User: How can a small helical protein grip a surface where oily side chains lie among charged ones and exposed backbone? The target is large ribosomal subunit protein mL53 from Galdieria: MKLLPLSKLQKTLAQYRKPEILFRPVSKATVSFDPFDNNSASAREFLFHLRSRKVEKFLPNLVTEIEIFEKKESPRVKLEYVDGTQQHLVTSSMTLSDILSAIEQESRWKGEGMKTPSQLIMERKKKLSSRS

The starting minibinder is: SKEKEAEQVKKYVKRAKTPEQKADVVNNFVEFAIYQVLDNPKLAEKANKLGEKLYKKLKKGKKLSKKEKKELIKVLKQSDDVMLQAYAKELEK

Backbone model:
């Protein structure tokens, strides 16, 4: 993929999903791709999304791994969820939006009932202020 | 591990043989650097403009000047990410 003008940044931001909700039930994400393969662009973009400052800020315990293939192999994303289940995506024909949507569909059910980072922060503040 | 990721970056950079591949390496790392500063539009734009300039030069088969490497390293070092730091080290050699 070639470098694109600022409009690509705007398209990426428009597709951005709230990481604190999307990845809340995810314990580990592994992204595997050959960066010289044009079909790996979405996997590469997904990895960059995962390692953005916003994701690190809201999900500091999310483990991310990268495998840069030394030869041409099909790109893939593997999600390990806190409930022990796994999701595997072969991303050669998926856009970034497709990847995010597939994860959102899976994580929606698994994230129900989990506390948000804001809720955890408020609980921590309440706990500190109520110490006897 | 961070050490394994740094080694993967080194191998990736060494694998770039053609002008197009060398341009793609710079493009990929500049894109990653932009993702690190998406909340700062001025920094993101500056990185994107530098990346476009260097991509065009490398695709023509030219090498980066000392000044251009220094500018690129500055962009990469805006983040403490292991992959960006590893690429910056490769450029400093």
């Amino acid at each position: 993929m070639k470098l694109l003008p600022l409009s690509k940044l705007q398209k990426t931001l428009a597709q951005y999903r709230k990481p604190e909700i999307l990845f809340r039930p995810v314990s580990k994400a592994t992204v595997s791709f050959d960066p010289f393969d044009n079909n790996s662009a979405s996997a590469r973009e997904f990895l960059f999304h995962l390692r953005s400052r916003k994701v690190e800020k809201f999900l500091p315990n999310l483990v991310t791994e990268i495998e840069i293939f030394e030869k041409k192999e099909s790109p893939r994303v593997k999600l390990e969820y806190v409930d022990g289940t796994q999701q595997h995506l072969v991303t050669s024909s998926m856009t970034l939006s497709d990847i995010l949507s597939a994860i959102e569909q899976e994580s929606r059910w698994k994230g129900e009932g989990m506390k948000t980072p804001s809720q955890l922060i408020m609980e921590r503040k309440k706990k500190l202020s109520s110490r006897s | 591990s961070k050490e394994k990721e740094a080694e993967q970056v080194k191998k990736y950079v060494k694998r770039a043989k053609t002008p197009e591949q060398k341009a793609d390496v710079v493009n990929n790392f500049v894109e990653f650097a932009i993702y690190q500063v998406l909340d700062n539009p001025k920094l993101a734009e500056k990185a994107n403009k530098l990346g476009e300039k260097l991509y065009k030069k490398l695709k023509k088969g030219k090498k980066l000047s000392k000044k251009e490497k220094k500018e690129l390293i500055k962009v990469l070092k805006q983040s403490d990410d292991v992959m960006l730091q590893a690429y910056a080290k490769e450029l400093e050699k």

Advisor: It has to cover the nonpolar patches while giving nearby polar groups suitable partners. All structures and binding changes here come from computational modelling, not measurement. Each candidate is compared with the parent sequence, the best design so far.

User: Suppose the binder takes Asn28Gln/Tyr35Phe/Asn48Gln. What happens to binding?

Advisor: Predicted binding increases, and this becomes the parent sequence. In helix 2, the longer Gln28 trades a hydrogen bond with target Arg44 for one with the target's Pro35 backbone. Phe35, lacking the hydroxyl, stays on target Phe48 and picks up nonpolar Leu9. In helix 3, Gln48 reaches the target's Leu4 backbone. Any of these could contribute.

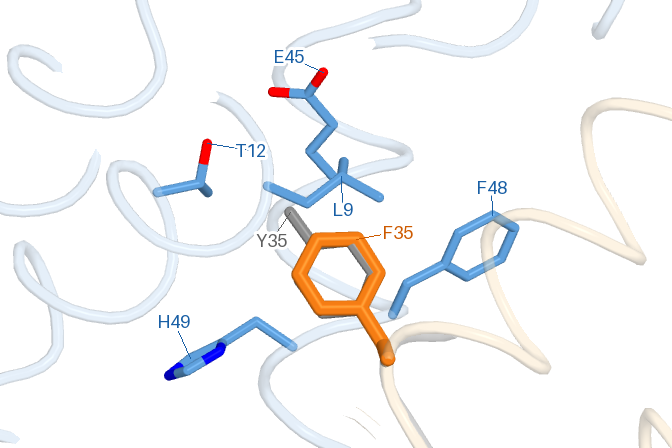
Tyr35Phe beside target Leu9, Phe48 and His49, with the old side chain gray, the new orange and target residues blue. Dashes in these pictures mark polar contacts in a single prediction; the discussion ignores those that don't recur across predictions.

User: Does Tyr12Met/Ala16Tyr/Phe32Leu/Tyr55Glu outperform the parent sequence?

Advisor: No, it is predicted to underperform badly. Met12 in helix 1 loses target Phe33 and Ile66, Leu32 loses target Arg51, and Glu55 in helix 3 leaves target Met1. Removing these aromatic rings probably costs more packing than Tyr16 adds from its loop.

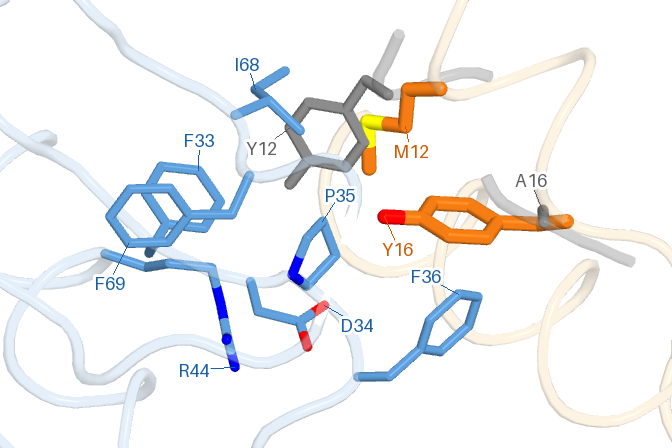
Tyr12Met and Ala16Tyr near target Phe33, Pro35, Phe36 and Ile68.

User: What does Gln8Lys/Tyr12Trp/Gln21Lys/Asn27Leu do to affinity?

Advisor: It raises predicted affinity, and all these replacements carry forward. Trp12 keeps a broad ring against target Phe33, Pro35 and Ile68, while Leu27 in helix 2 offers a fitting nonpolar partner to target Met1 and Leu3. Lys8 hydrogen-bonds to the target's Ile66 backbone, and Lys21 stays on target Phe36. The binder's Glu31 also gains a salt bridge with target Arg44.

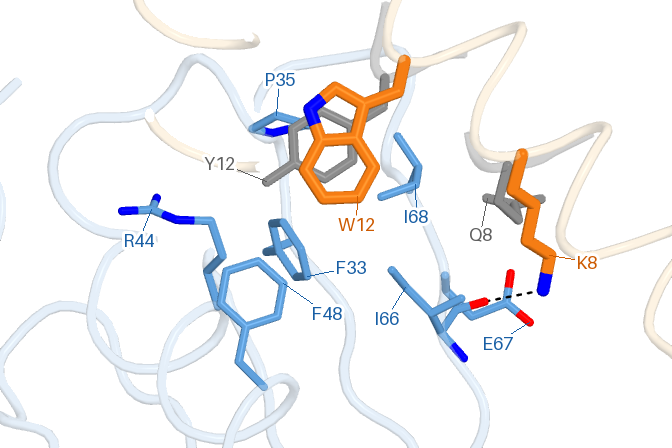
Tyr12Trp and Gln8Lys near target Phe33, Pro35, Ile66 and Ile68.

User: Does Arg15Met/Ala16Tyr/Leu38His/Glu45Ile reduce the binder's hold?

Advisor: Yes, the modelled hold is greatly reduced. Met15 in helix 1 drops the salt bridge to target Asp34, and Tyr16 only grazes target Phe36. Loop residue His38 gives up target Leu9 and Gln10 for Leu13. Ile45 gains packing on target Leu6, apparently too little to compensate.

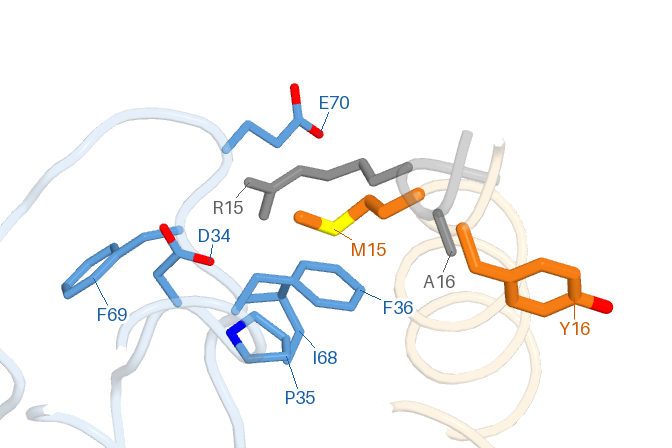
Arg15Met and Ala16Tyr near target Asp34, Phe36 and Glu70.

User: Is Asp24Tyr/Gln36Tyr/Tyr55Met positive, negative or null for affinity?

Advisor: Strongly negative, the prediction says. In the parent sequence, Asp24 and Tyr55 touch target Met1, and Gln36 in helix 2 hydrogen-bonds to the target's Arg51 backbone. The candidate has no reliable modelled placement, so its contacts cannot explain the loss.

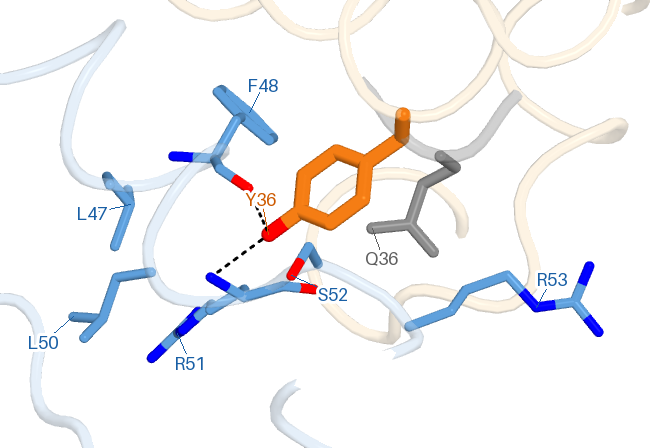
Gln36Tyr near target Arg51, Ser52 and Arg53.

User: Is Leu27Asn/Glu31Pro a stronger binder?

Advisor: No, it is predicted to be much weaker. Asn27 loses target Met1, and Pro31 loses the salt bridge to target Arg44 along with packing on Leu3 and Phe48. Proline also lacks a backbone amide hydrogen, so it may distort helix 2.

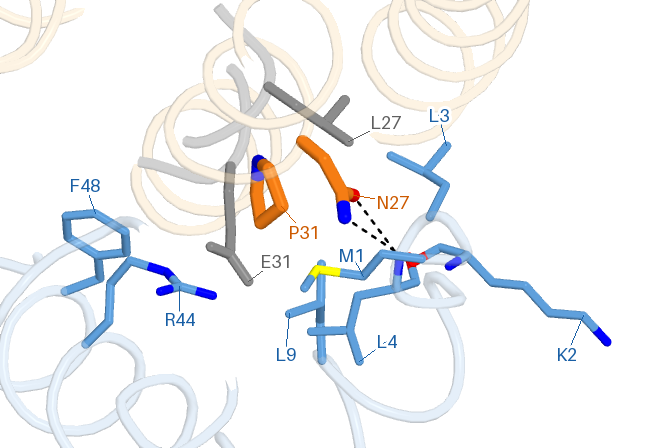
Glu31Pro and Leu27Asn near target Met1, Leu3, Arg44 and Phe48.

User: With Asp24Asn/Glu31Arg/Phe35Met, what happens to binding?

Advisor: Computed binding decreases. Arg31 pairs with target Glu45, replacing an apparent repulsion, but abandons target Arg44 and Phe48. Met35 keeps most of the ring's partners, and Asn24 stays on target Met1. A new salt bridge need not repay the contacts it displaces.

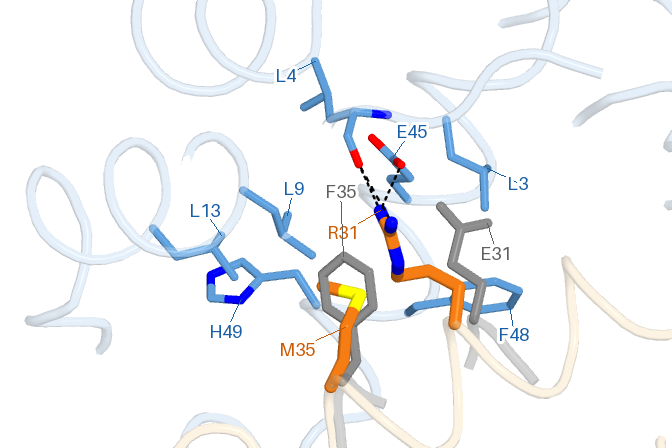
Glu31Arg and Phe35Met near target Leu9, Glu45 and Phe48.

User: Does Glu5Ile/Phe32Trp/Ala44Lys/Tyr55Trp outperform the parent sequence?

Advisor: No, it falls far short in the model. Trp32 adds target Leu47 to its packing, but Ile5 in helix 1 cannot form the salt bridge to target Arg51. In helix 3, Lys44 and Trp55 lose target Leu6 and Met1 respectively, suggesting that extra bulk there does not improve the fit.

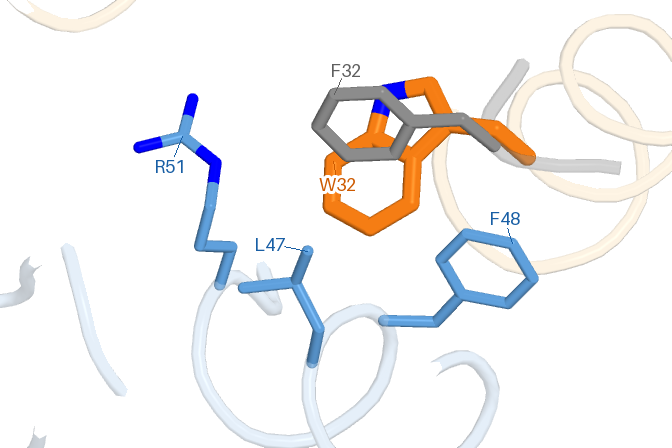
Phe32Trp beside target Leu47, Phe48 and Arg51.

User: How does Gln28Met/Glu31Asp affect affinity?

Advisor: It lowers predicted affinity. Met28 preserves packing but cannot donate glutamine's hydrogen bond to the target's Pro35 backbone. The shorter Asp31 no longer pairs with target Arg44, yet remains near negative Glu45, so reach seems to matter as well as charge.

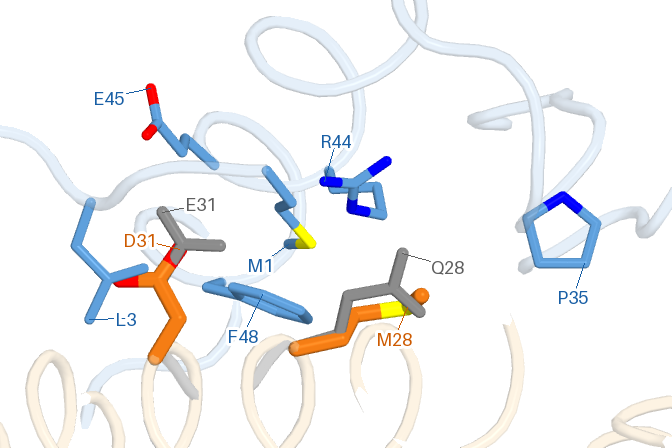
Glu31Asp and Gln28Met near target Pro35, Arg44 and Glu45.

User: Does Glu31Thr/Phe32His/Gln48Asn/Tyr55Arg loosen the binder's hold?

Advisor: Yes, the hold is expected to loosen. Thr31 and His32 stay on target Phe48 but lose Arg44 and Arg51 respectively. Asn48 hardly reaches target Leu3, and Arg55 finds no lasting partner. The loss may be spread across these thinner contacts.

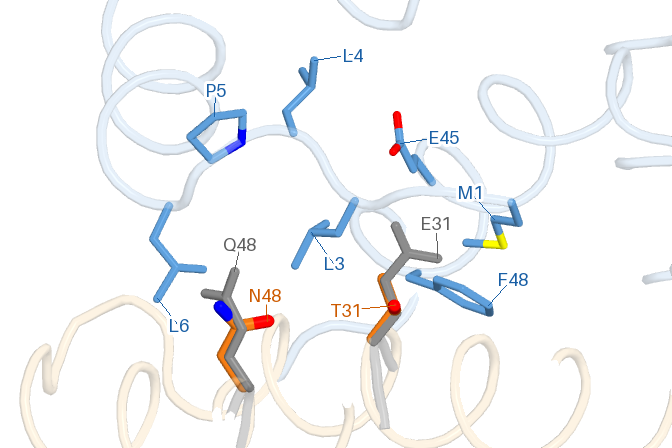
Glu31Thr and Gln48Asn near target Leu3, Leu6 and Phe48.

User: How would you rate Trp12Glu/Tyr55Leu for affinity?

Advisor: Very negative, by prediction. Glu12 brings charge to a nonpolar patch and loses target Phe33 and Ile68, while Leu55 lets go of target Met1. The binder shifts position, consistent with these rings helping to seat it.

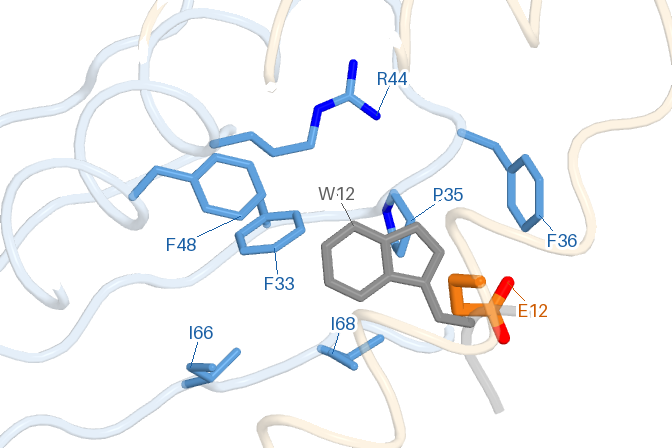
Trp12Glu near target Phe33, Pro35 and Ile68.

User: Does Arg15Met/Gln28Met/Tyr55Leu bind more strongly?

Advisor: No, its modelled binding is weaker. Met15 and Met28 still pack, but lose hydrogen bonds to the target's backbone, and Met15 loses the pairing with target Asp34. Leu55 only brushes target Met1, without tyrosine's hydrogen bond. Which loss matters most is unresolved.

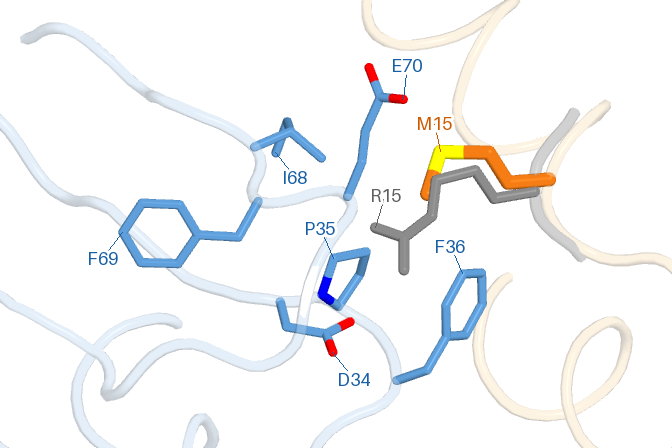
Arg15Met near target Asp34, Phe36 and Glu70.

User: What happens to binding with Gln28Asn/Glu31Ser/Phe32Met?

Advisor: It decreases in the model. Asn28 hydrogen-bonds to target Arg44 again but leaves Met1 and the Pro35 backbone. Ser31 and Met32 retain only target Phe48, suggesting that this stretch of helix 2 needs to reach the surrounding residues too.

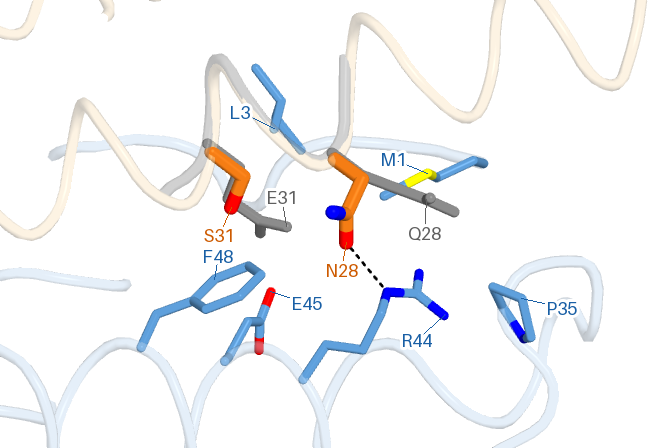
Gln28Asn and Glu31Ser near target Pro35, Arg44 and Phe48.

User: Does Glu5Trp/Lys11Asn/Asp24Ile/Phe32Trp outperform the parent sequence?

Advisor: No, they are predicted to perform alike, so the parent sequence stays. Trp5 and Asn11 give up salt bridges to target Arg51 and Glu70. However, Trp5 packs on target Ile66, Ile24 adds target Phe36, and the binder's Asp81 pairs with Arg51, perhaps balancing the losses. Trp32 retains target Phe48 and Arg51, so that ring can be tolerated.

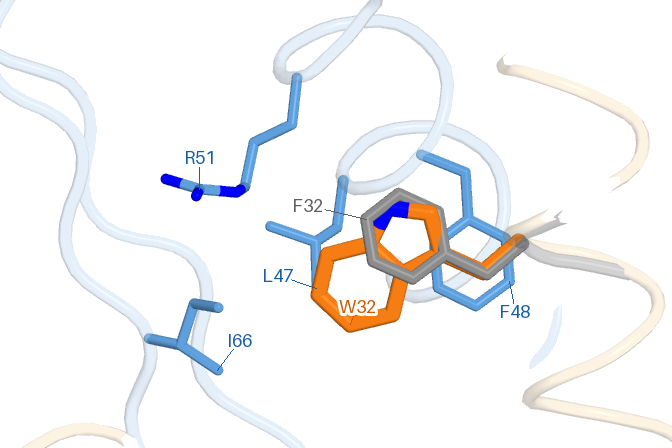
Phe32Trp near target Phe48 and Arg51.

User: What does Ala6Val/Arg15Gly do to affinity?

Advisor: Computed affinity rises, making this the parent sequence. Position 6 in helix 1 has no stable target contact either way, and Gly15 surrenders arginine's contacts with target Asp34, Phe69 and Glu70. Meanwhile, the binder's Lys8 pairs with target Glu67, and its Lys11 hydrogen-bonds to the target's Ile68 backbone. Helix 1 may settle better, though the replaced residues' own contacts do not explain the gain.

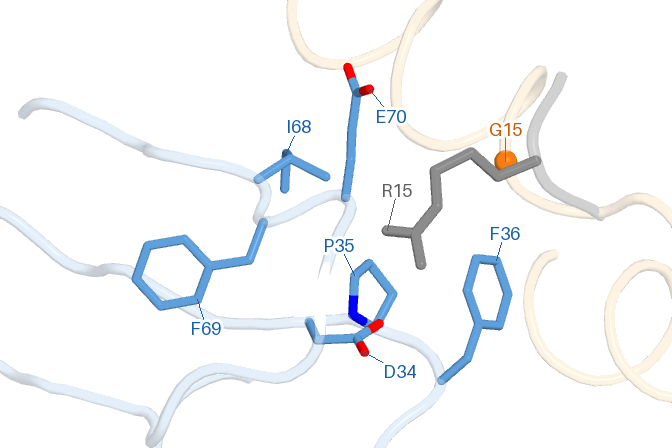
Arg15Gly near target Asp34, Phe36 and Glu70.

User: Does Lys8Ile/Gln28Lys/Met83Thr reduce the binder's hold?

Advisor: Yes, the predicted hold drops sharply. Ile8 loses the bonds to target Glu67 and the Ile66 backbone. Lys28 keeps its backbone hydrogen bond but puts positive charge beside target Arg44, probably unfavorably. The short Thr83 in helix 5 scarcely reaches target Arg51 and Ile66.

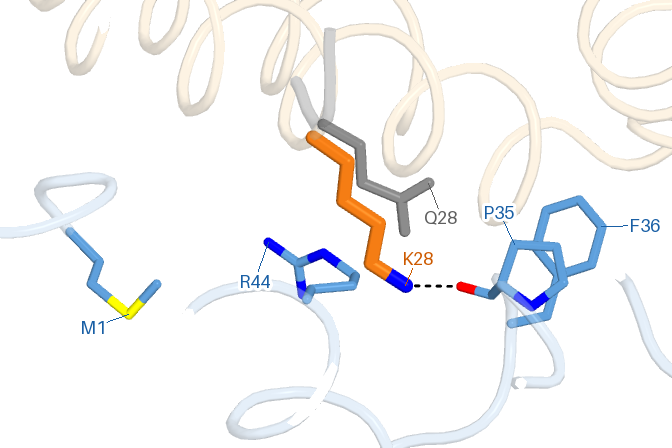
Gln28Lys near target Pro35 and Arg44.

User: Is Phe32Ser/Ile34Thr/Gln36Arg/Met83Thr positive, negative or null?

Advisor: Strongly negative for predicted affinity. Arg36 adds a salt bridge with target Glu56, and position 34 remains marginal. But Ser32 and Thr83 withdraw packing from target Arg51, which also loses the binder's Asp81. Uncovering that arginine plausibly outweighs the new pairing.

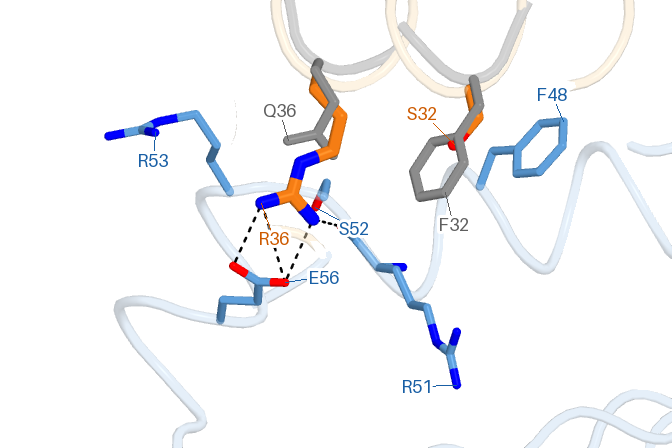
Gln36Arg and Phe32Ser near target Phe48, Arg51 and Glu56.

User: Is Glu5Lys/Asp24Gly/Phe32Met a stronger binder?

Advisor: No, it is computed to be far weaker, with no trustworthy binding geometry. Lys5 might repel target Arg51, Gly24 might loosen helix 2, and Met32 removes the ring from target Phe48 and Arg51, but there are no contacts to confirm these ideas.

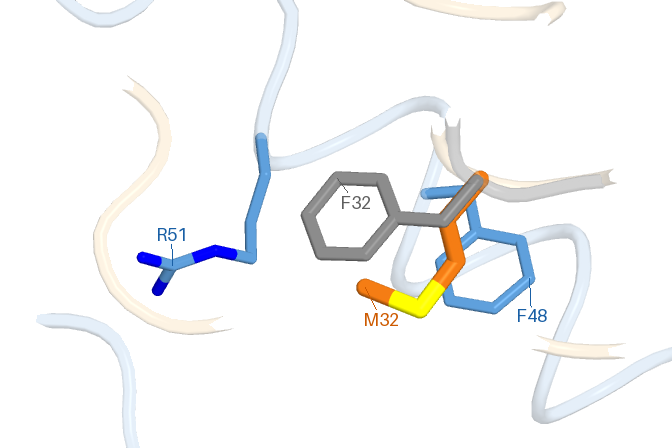
Phe32Met near target Phe48 and Arg51, with the candidate laid onto the parent sequence's pose.

User: Which design comes out best?

Advisor: The Ala6Val/Arg15Gly candidate, which inherits Asn28Gln/Tyr35Phe/Asn48Gln and Gln8Lys/Tyr12Trp/Gln21Lys/Asn27Leu. It has a confidently modelled interface and far better predicted binding than the start. Its sequence is: SKEKEVEKVKKWVKGAKTPEKKADVVLQFVEFAIFQVLDNPKLAEKAQKLGEKLYKKLKKGKKLSKKEKKELIKVLKQSDDVMLQAYAKELEK

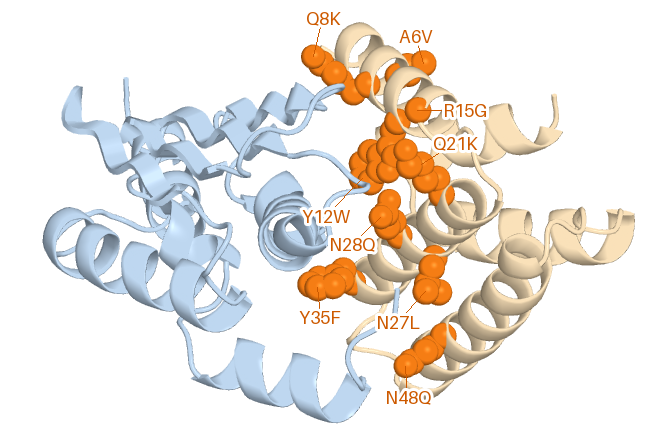
The final complex, with the target pale blue, the binder pale orange and side chains that differ from the start as orange spheres.

User: What does this target want from a binder?

Advisor: Replacements always come in groups, so individual preferences are inferences. The predictions favor aromatic rings at binder positions 12, 32 and 35, around target Phe48 and its neighbors, with Met83 against target Arg51 and Ile66. The target's N-terminal loop suits Leu27 for packing and Tyr55 for packing plus a backbone hydrogen bond.

Among polar binder residues, they favor Gln28 reaching the target's Pro35 backbone, Glu31 pairing with target Arg44, and lysines at 8 and 11 along the target's strand near Glu67 and Glu70. The binder's Arg15 appears dispensable, although candidates with methionine there fare worse.

They disfavor small or nonaromatic side chains at binder positions 12 and 32, positive charge at 28, shortening Met83, and every alternative tried for Glu31 or Tyr55.